# Fitting a minibinder to the charged and nonpolar surfaces of NAD kinase

How does a small protein settle against a surface where acids, bases, aromatic rings and exposed backbone crowd together? Every polar group it covers gives up water and needs a partner in return. That was the problem posed by this site on NAD kinase from an unclassified Elusimicrobiota bacterium, whose sequence here may be just one domain. All the structures and binding outcomes we will see were computed, not measured.

The target: MSKIIAVFYNPDKPNIKNIFAHLIEWLKKQGVQVIAKLSHADLRLAEFALVLGGDGTILRVGRTLAPHGIPILGINLGRLGFLAETDIKDLYKILKKALNKELKIEDRDMLKISVFRDGKNKRSKTEISDNLVKSSLALNDCYIHTGSSSRIIELDAYVNGEFLATYIGDGLIVSTPTGSTAYSLAASGPIVVPQLPVMLLTPICPHTLAQRPLLVSSQDQVELVIKNCALSKFIFLSFDGQESVSIQLKDRIRIENASQKLKLLVDPKRSYYQILRTKLRWGER

The starting binder, of 66 residues: MKTKEEREREFRRRARFELRQARDQVEDNDGRFPLSKDLFIRIYRKKFARYSEEQIERFIAELRKI

Here is the predicted structure of the unmutated complex.
């Protein structure tokens, strides 16, 4: 049986089609079968997925690949990422290592997000129960917002059923350690290294000075209830900054560590802290 | 006068740093804002709350170009 490799890329990048064509030819010479669509029937047979693009490209395909347990080898196109660590100029060098099983797998925690709504089913006259209306995975984060119209959201937060706080402001970000360098960082959250077993709650422009970012255990269950957004007709829940769904007052949003993890193929000799120094420009004058 | 020039230099240094960080976050997210653009702008405006309104508006004008 020949090896199967999935290959995905950001189609908006310059010269990507030439790079892809050369890559496919090279892989065929190695006896490798290529899958290039997330919908492919044999996707789960892929030994790993090669992703050509930035961190955003990895986020997009990763929510589909993680449930299949398919490791991702991320190749940046000239701009170092936190996930897309290997430069395109080293593509064939690192790809040979991947095919020879010389890379290590690094797991990244994911969030599982579930939205429950009051069960007003006209066909169920004997029972009122909450319905699951949305379930999703996120590698970085999820957050509640009102789009452009209202800035004030009132959220009750619970940890393992115990009341934590009422957050009043522009919203709340719930993030993995991987996501701590993404939107949470812009909202003044801390950097959390990927190995720490935590979830990070970062308020967005909170109205009280006392509400700071909070870390909880990755084993905890966070639940958010939208109490008030009286002037806004539109409340949204966004996942990894790439997908949004409409939500309503009194919806319960449950956030917990997913059973699935995103698997990264990384060079055993790579340094996460070197990536951090480069991306955050530590040491620049 | 001298103090005014010093405050302007400090503002320009801070604004350059924050604009680079904002650009990096958008580029890392395939050219899309990780939040709604308005919310992203409000987060960055809060970071500059101690500067003059004229300085804040100049920074926001540059941020909107991202």
């Amino acid at each position: 049986m020949s090896k199967i490799i999935a290959v995905f890329y950001n189609p908006d990048k310059p010269n990507i089609k030439n790079i892809f064509a050369h890559l496919i030819e090279w892989l065929k010479k190695q006896g490798v079968q290529v899958i290039a669509k997330l919908s492919h029937a044999d996707l789960r047979l892929a030994e790993f997925a090669l992703v050509l693009g930035g961190d955003g490209t990895i986020l997009r395909v990763g929510r589909t690949l993680a449930p299949h347990g398919i490791p991702i080898l991320g190749i940046n196109l000239g701009r170092l990422g936190f996930l897309a660590e290997t430069d395109i100029k080293d593509l064939y060098k690192i790809l040979k290592k991947a095919l020879n099983k010389e890379l290590k797998i690094e797991d990244r925690d994911m969030l599982k997000i579930s939205v429950f709504r009051d069960g007003k089913n006209k066909r169920s006259k004997t029972e009122i129960s909450d319905n699951l209306v949305k379930s999703s995975l996120a590698l970085n984060d999820c957050y509640i917002h009102t789009g452009s119209s209202s800035r004030i959201i009132e959220l009750d937060a619970y940890v393992n059923g115990e009341f934590l706080a009422t957050y009043i402001g522009d919203g709340l970000i719930v993030s993995t350690p991987t996501g701590s360098t993404a939107y949470s960082l812009a909202a003044s959250g801390p950097i959390v290294v990927p190995q720490l077993p935590v979830m990070l709650l970062t308020p967005i422009c909170p109205h009280t000075l006392a509400q700071r970012p909070l870390l909880v255990s990755s084993q905890d269950q966070v639940e958010l209830v939208i109490k008030n957004c009286a002037l806004s007709k539109f409340i949204f829940l966004s996942f990894d900054g790439q997908e949004s769904v409409s939500i309503q007052l009194k919806d319960r949003i449950r956030i917990e560590n997913a059973s699935q993890k995103l698997k990264l193929l990384v060079d055993p000799k790579r340094s996460y802290y070197q990536i951090l120094r480069t991306k955050l420009r530590w040491g620049e004058r | 006068m001298k103090t005014k020039e010093e405050r302007e230099r400090e503002f320009r240094r801070r604004a350059r740093f924050e604009l680079r960080q904002a650009r990096d976050q958008v580029e890392d997210n395939d050219g899309r804002f990780p939040l709604s653009k308005d919310l992203f702008i409000r987060i960055y405006r809060k970071k500059f709350a101690r500067y003059s309104e004229e300085q804040i508006e100049r920074f926001i004008a540059e941020l909107r170009k991202i």

Each mutant was built on the best design so far, which we will call the reference. Swaps always refer to the binder, and the partners they touch belong to the target.

## The binder's first helix and the loop beyond it

We began with p.Arg32Asn, where a loop arginine only grazed the target's Gln242. The swap made no difference to predicted binding. Asparagine found no steady partner, and there had probably been little to lose.

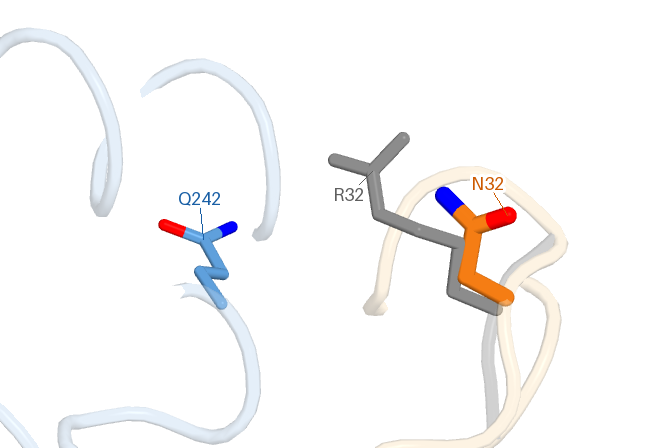
The p.Arg32Asn swap beside target Gln242, with the old side chain gray, the new one orange and target residues blue. In every panel, a dashed line is a polar contact in that particular model; only those that persist from model to model count as bonds in the text.

Next came p.Asp28Gln, p.Asp30Tyr and p.Ile43Lys together. The binder's Asp28 had formed salt bridges with Arg79 and Lys279 and a backbone hydrogen bond with Gly56, despite lying near the acidic Asp55. Its Asp30 had rested against Gly56, and its Ile43 against Tyr183, Ala186, Ala187 and Ile204. In the model, this mutant seemed a far weaker binder, with no reliable placement on the target. Removing an acid from between two bases and putting a charge on a nonpolar patch were both plausible causes.

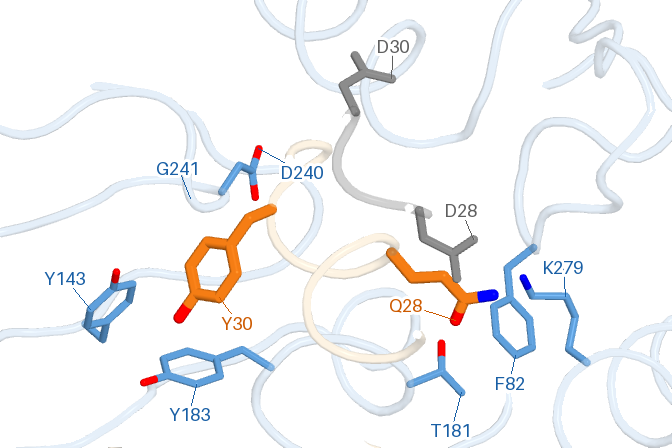
The p.Asp28Gln and p.Asp30Tyr swaps laid onto the reference pose, near target Phe82, Tyr143, Tyr183 and Lys279.

Then p.Asp28Met changed that doubly bridged aspartate alone. Predicted affinity fell. Methionine lay against Phe82, but both salt bridges and the Gly56 hydrogen bond were gone, and the binder's Asp24 stopped packing against Arg79. A greasy contact apparently could not repay those losses.

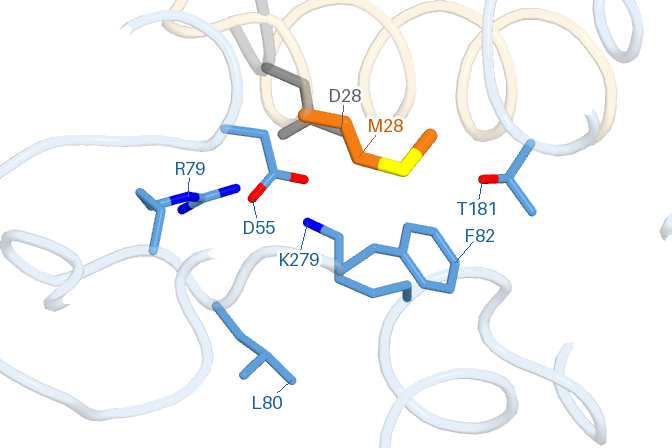
The p.Asp28Met swap among target Asp55, Arg79, Phe82 and Lys279.

Another mutant paired p.Asp28Tyr, at the same aspartate, with p.Ser36Leu, at a loop serine that just brushed the target's Gly147. These swaps were predicted to make binding worse. The pose was too uncertain to read, though losing the acid was again a likely contributor.

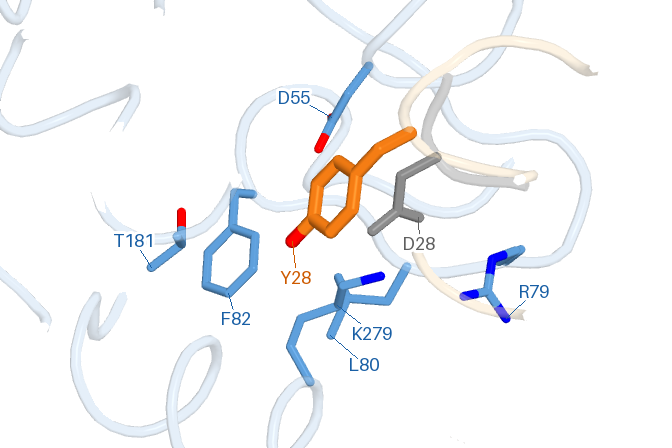
The p.Asp28Tyr swap laid onto the reference pose, near target Asp55, Arg79, Phe82 and Lys279.

With p.Glu27Asp, a glutamate that packed and paired with the target's Arg79 was shortened by one carbon. Modelled in the complex, the mutant seemed no different as a binder. Aspartate kept both interactions, suggesting that either length could reach.

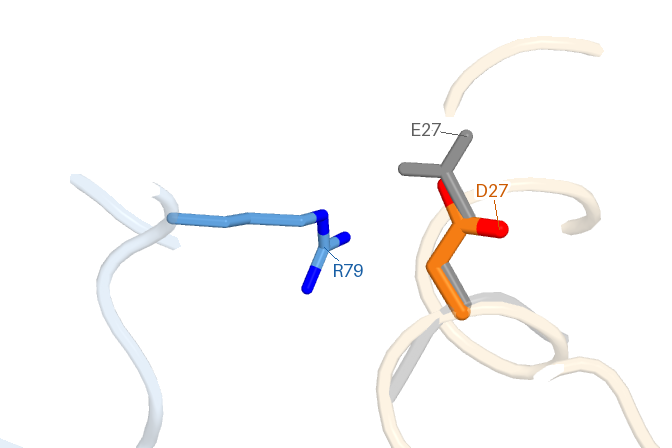
The p.Glu27Asp swap beside target Arg79.

## Around the target's Tyr183

The swap p.Leu35Ile concerned a loop leucine lying against the target's Tyr143 and Tyr183. Predicted affinity stayed about level. Isoleucine touched the same rings, as one might expect of an equally greasy isomer.

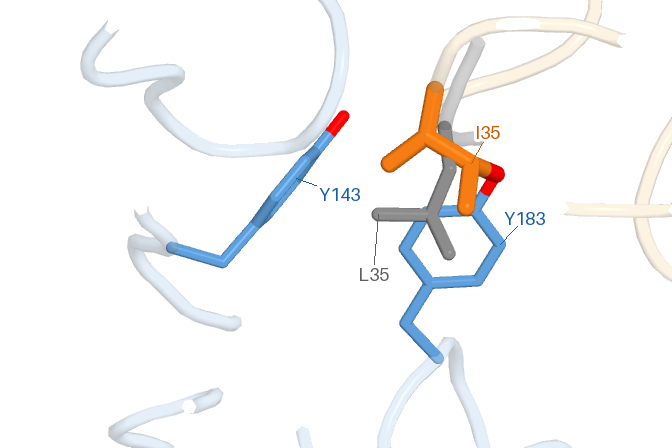
The p.Leu35Ile swap with target Tyr143 and Tyr183.

In the first helix, p.Gln25Phe replaced a glutamine hydrogen-bonded to the backbone of the target's Ala182. This left computed binding much as it was. The ring packed against Ala182 and Tyr183, while the binder's Pro34 lost its packing on Tyr183, so gains and losses may have cancelled.

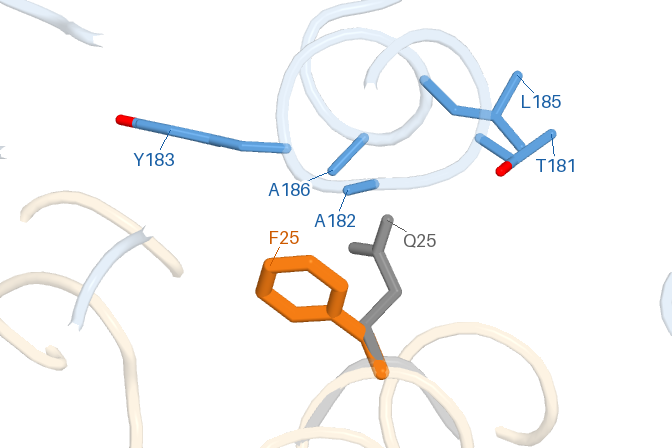
The p.Gln25Phe swap near target Ala182, Tyr183 and Ala186.

## The basic patch at Arg79, Lys279 and Arg281

Now consider p.Arg20His, p.Asp24Asn and p.Asp28Asn together. The binder's Arg20 had bridged to Glu284 while pressing against the like-charged Arg281. Its Asp24 had paired with Arg79 and Arg281, and its Asp28 with Arg79 and Lys279. The modelled mutant appeared to be a weaker binder. His20 and Asn24 made hydrogen bonds to the patch, and Asn28 kept the backbone bond to Gly56, but all three lost their salt bridges. Neutral partners seemed a poor exchange overall.

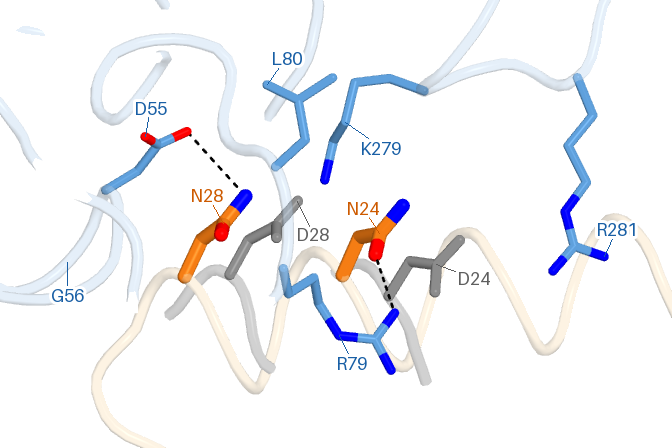
The p.Asp28Asn and p.Asp24Asn swaps among target Gly56, Arg79, Lys279 and Arg281.

The combination of p.Glu27Gly, p.Asp28Lys and p.Asp30Leu replaced the binder's acids facing Arg79, Lys279 and Gly56. Predicted affinity dropped sharply, and no trustworthy pose emerged. Lysine probably met repulsion from the target's bases, and glycine may have loosened the helix, but the effects could not be separated.

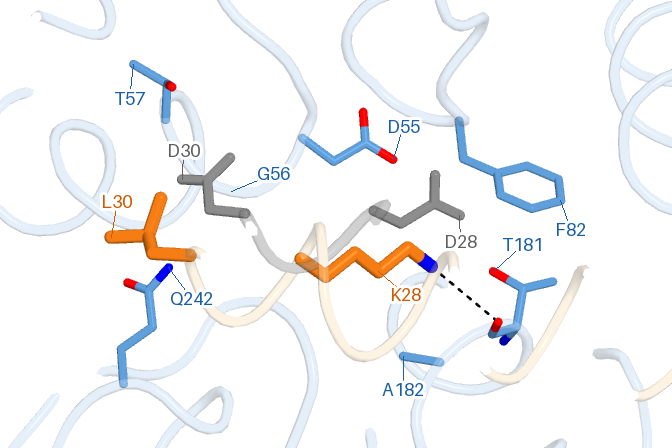
The p.Asp28Lys and p.Asp30Leu swaps laid onto the reference pose, near target Asp55, Gly56, Thr57 and Phe82.

What about just p.Arg20His and p.Asp24Asn, at the residues bridging to Glu284, Arg79 and Arg281? This pair was predicted to bind about as well as the reference. Both new residues hydrogen-bonded to the backbone of Lys279, and histidine also to Arg281, perhaps offsetting the lost bridges. The earlier triple differed only by p.Asp28Asn, so its deficit pointed to that swap: even an amide of similar shape did not stand in for the acid. The starting design was still the reference.

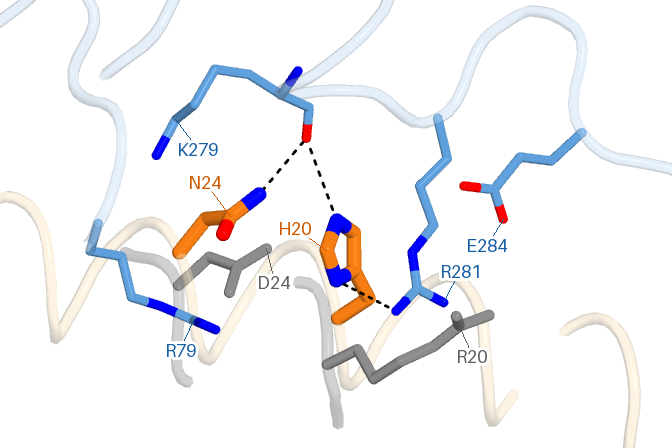
The p.Arg20His and p.Asp24Asn swaps with target Arg79, Lys279, Arg281 and Glu284.

## The target's Ala182 helix and neighbouring strands

We returned to the glutamine bonded to the target's Ala182 with p.Gln25Ile, joined by p.Phe48Leu at a second-helix position without steady target contact. In the modelled complex this mutant seemed a stronger binder, and it became the reference. Ile25 packed against Ala182 and Ala186, while Leu48 stayed off the interface. The binder's Lys46 gained a hydrogen bond to the Pro206 backbone, though that had also appeared in mutants that did not improve. A compact branched side chain may have suited the alanines better than phenylalanine had, but neither swap was tested alone.

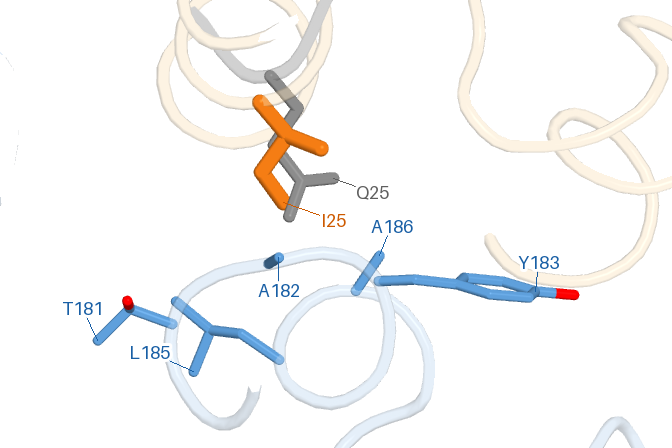
The p.Gln25Ile swap near target Ala182, Tyr183 and Ala186.

On that background, p.Leu35Ala trimmed the leucine lying against the target's Tyr143 and Tyr183. Predicted affinity rose, and the swap was carried forward. Alanine still touched both rings, added His145, and hydrogen-bonded to Tyr143 through its backbone. Less bulk probably let the loop sit closer, which isoleucine would not have allowed.

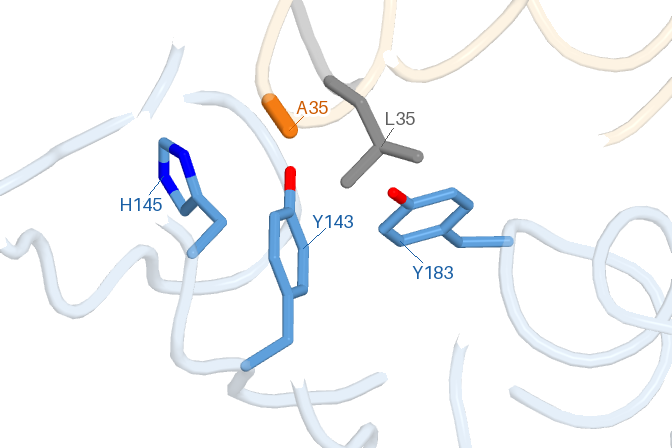
The p.Leu35Ala swap with target Tyr143, His145 and Tyr183.

Then came p.Arg20His, p.Leu39Arg and p.Lys46Arg. The binder's Arg20 had leaned on Arg281, its Leu39 on Asp170 and Ile204, and its Lys46 on Cys205, with that bond to Pro206. These swaps were predicted to make binding better, and all three entered the reference.

Arg39 formed a salt bridge with Asp170 and hydrogen bonds to Thr146 and the backbones of Arg151 and Asp170. Arg46 added packing on Pro206, and His20 bonded to Arg281 and the Lys279 backbone. Giving the target's acid a cationic partner in place of leucine was an attractive explanation, although unproven within a triple swap.

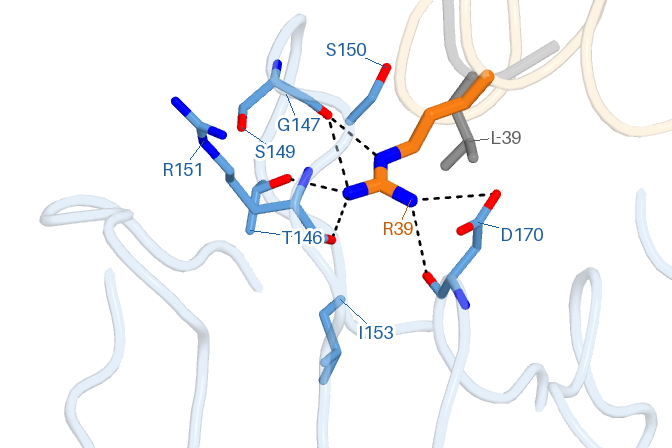
The p.Leu39Arg swap among target Thr146, Ser150, Arg151 and Asp170.

## The rim near Lys279

The reversal p.His20Arg removed the histidine bonded to the target's Lys279 and Arg281. Once modelled, the mutant seemed neither stronger nor weaker as a binder, so histidine stayed. Arginine bridged to Glu284 but crowded the like-charged Arg281, and the binder's Asp24 lost its bridge to Lys279. This even trade suggested that the preceding gain came mainly from position 39, position 46 or both.

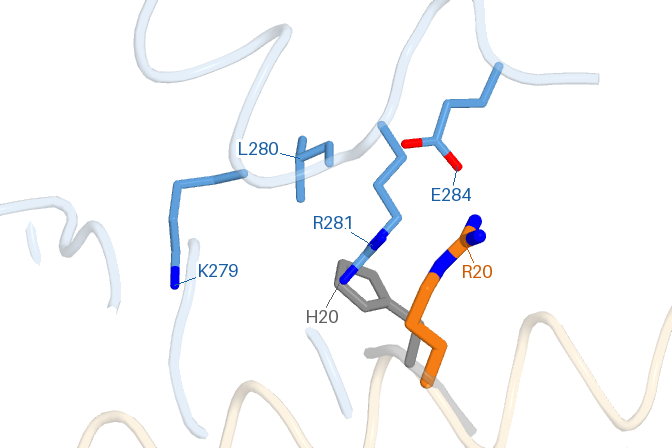
The p.His20Arg swap with target Lys279, Arg281 and Glu284.

The pair p.Asp24Asn and p.Lys37Arg changed an acid bridging to the target's Arg79 and Lys279, and a lysine with no steady partner. Predicted affinity was essentially unchanged, and neither swap was kept. Asn24 hydrogen-bonded to Arg79 and the Lys279 backbone, which apparently sufficed, while Arg37 made no lasting contact.

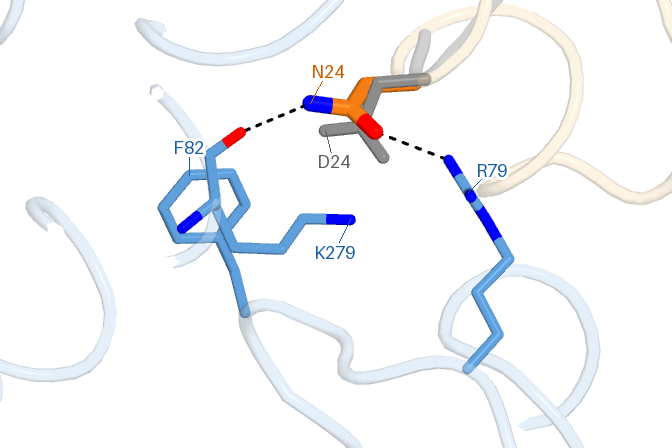
The p.Asp24Asn swap near target Arg79, Phe82 and Lys279.

## What this target wants from a binder

The best design carried p.Arg20His, p.Gln25Ile, p.Leu35Ala, p.Leu39Arg, p.Lys46Arg and p.Phe48Leu. It was predicted to bind far better than the start, with a confidently modelled interface.

Its sequence: MKTKEEREREFRRRARFELHQARDIVEDNDGRFPASKDRFIRIYRRKLARYSEEQIERFIAELRKI

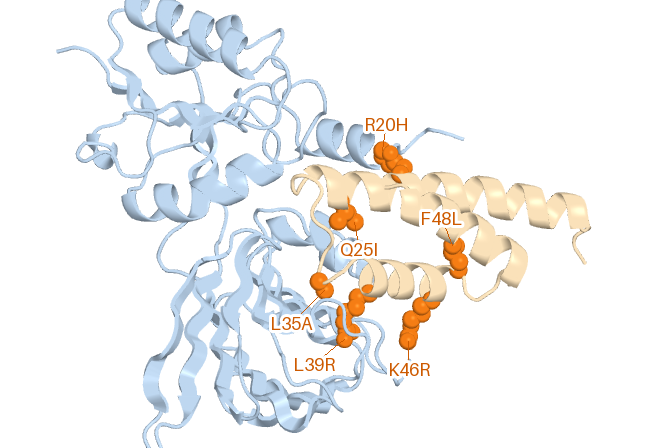
The final complex, with the target pale blue, the binder pale orange and the side chains that differ from the start as orange spheres.

Above all, the predictions favored aspartate at binder position 28, paired with the target's Arg79 and Lys279. Every mutant that replaced it fared worse, whether with an amide, a hydrophobe, an aromatic or a base. Nearby positions were more forgiving: 27 accepted either acid, 24 aspartate or asparagine, and 20 histidine or arginine.

They also favored a small side chain at binder position 35, where the loop met the target's Tyr143 and His145. With support only from combined swaps, they favored isoleucine at 25 against the target's Ala182 and Ala186, and arginines at 39 and 46, facing its Asp170 and Pro206. The binder's Ile43, on the patch formed by Tyr183, Ala187 and Ile204, looked best left nonpolar, though it was never changed alone.

What the predictions argued against was trading the central salt bridges for bulk, or pointing a lysine into the basic patch.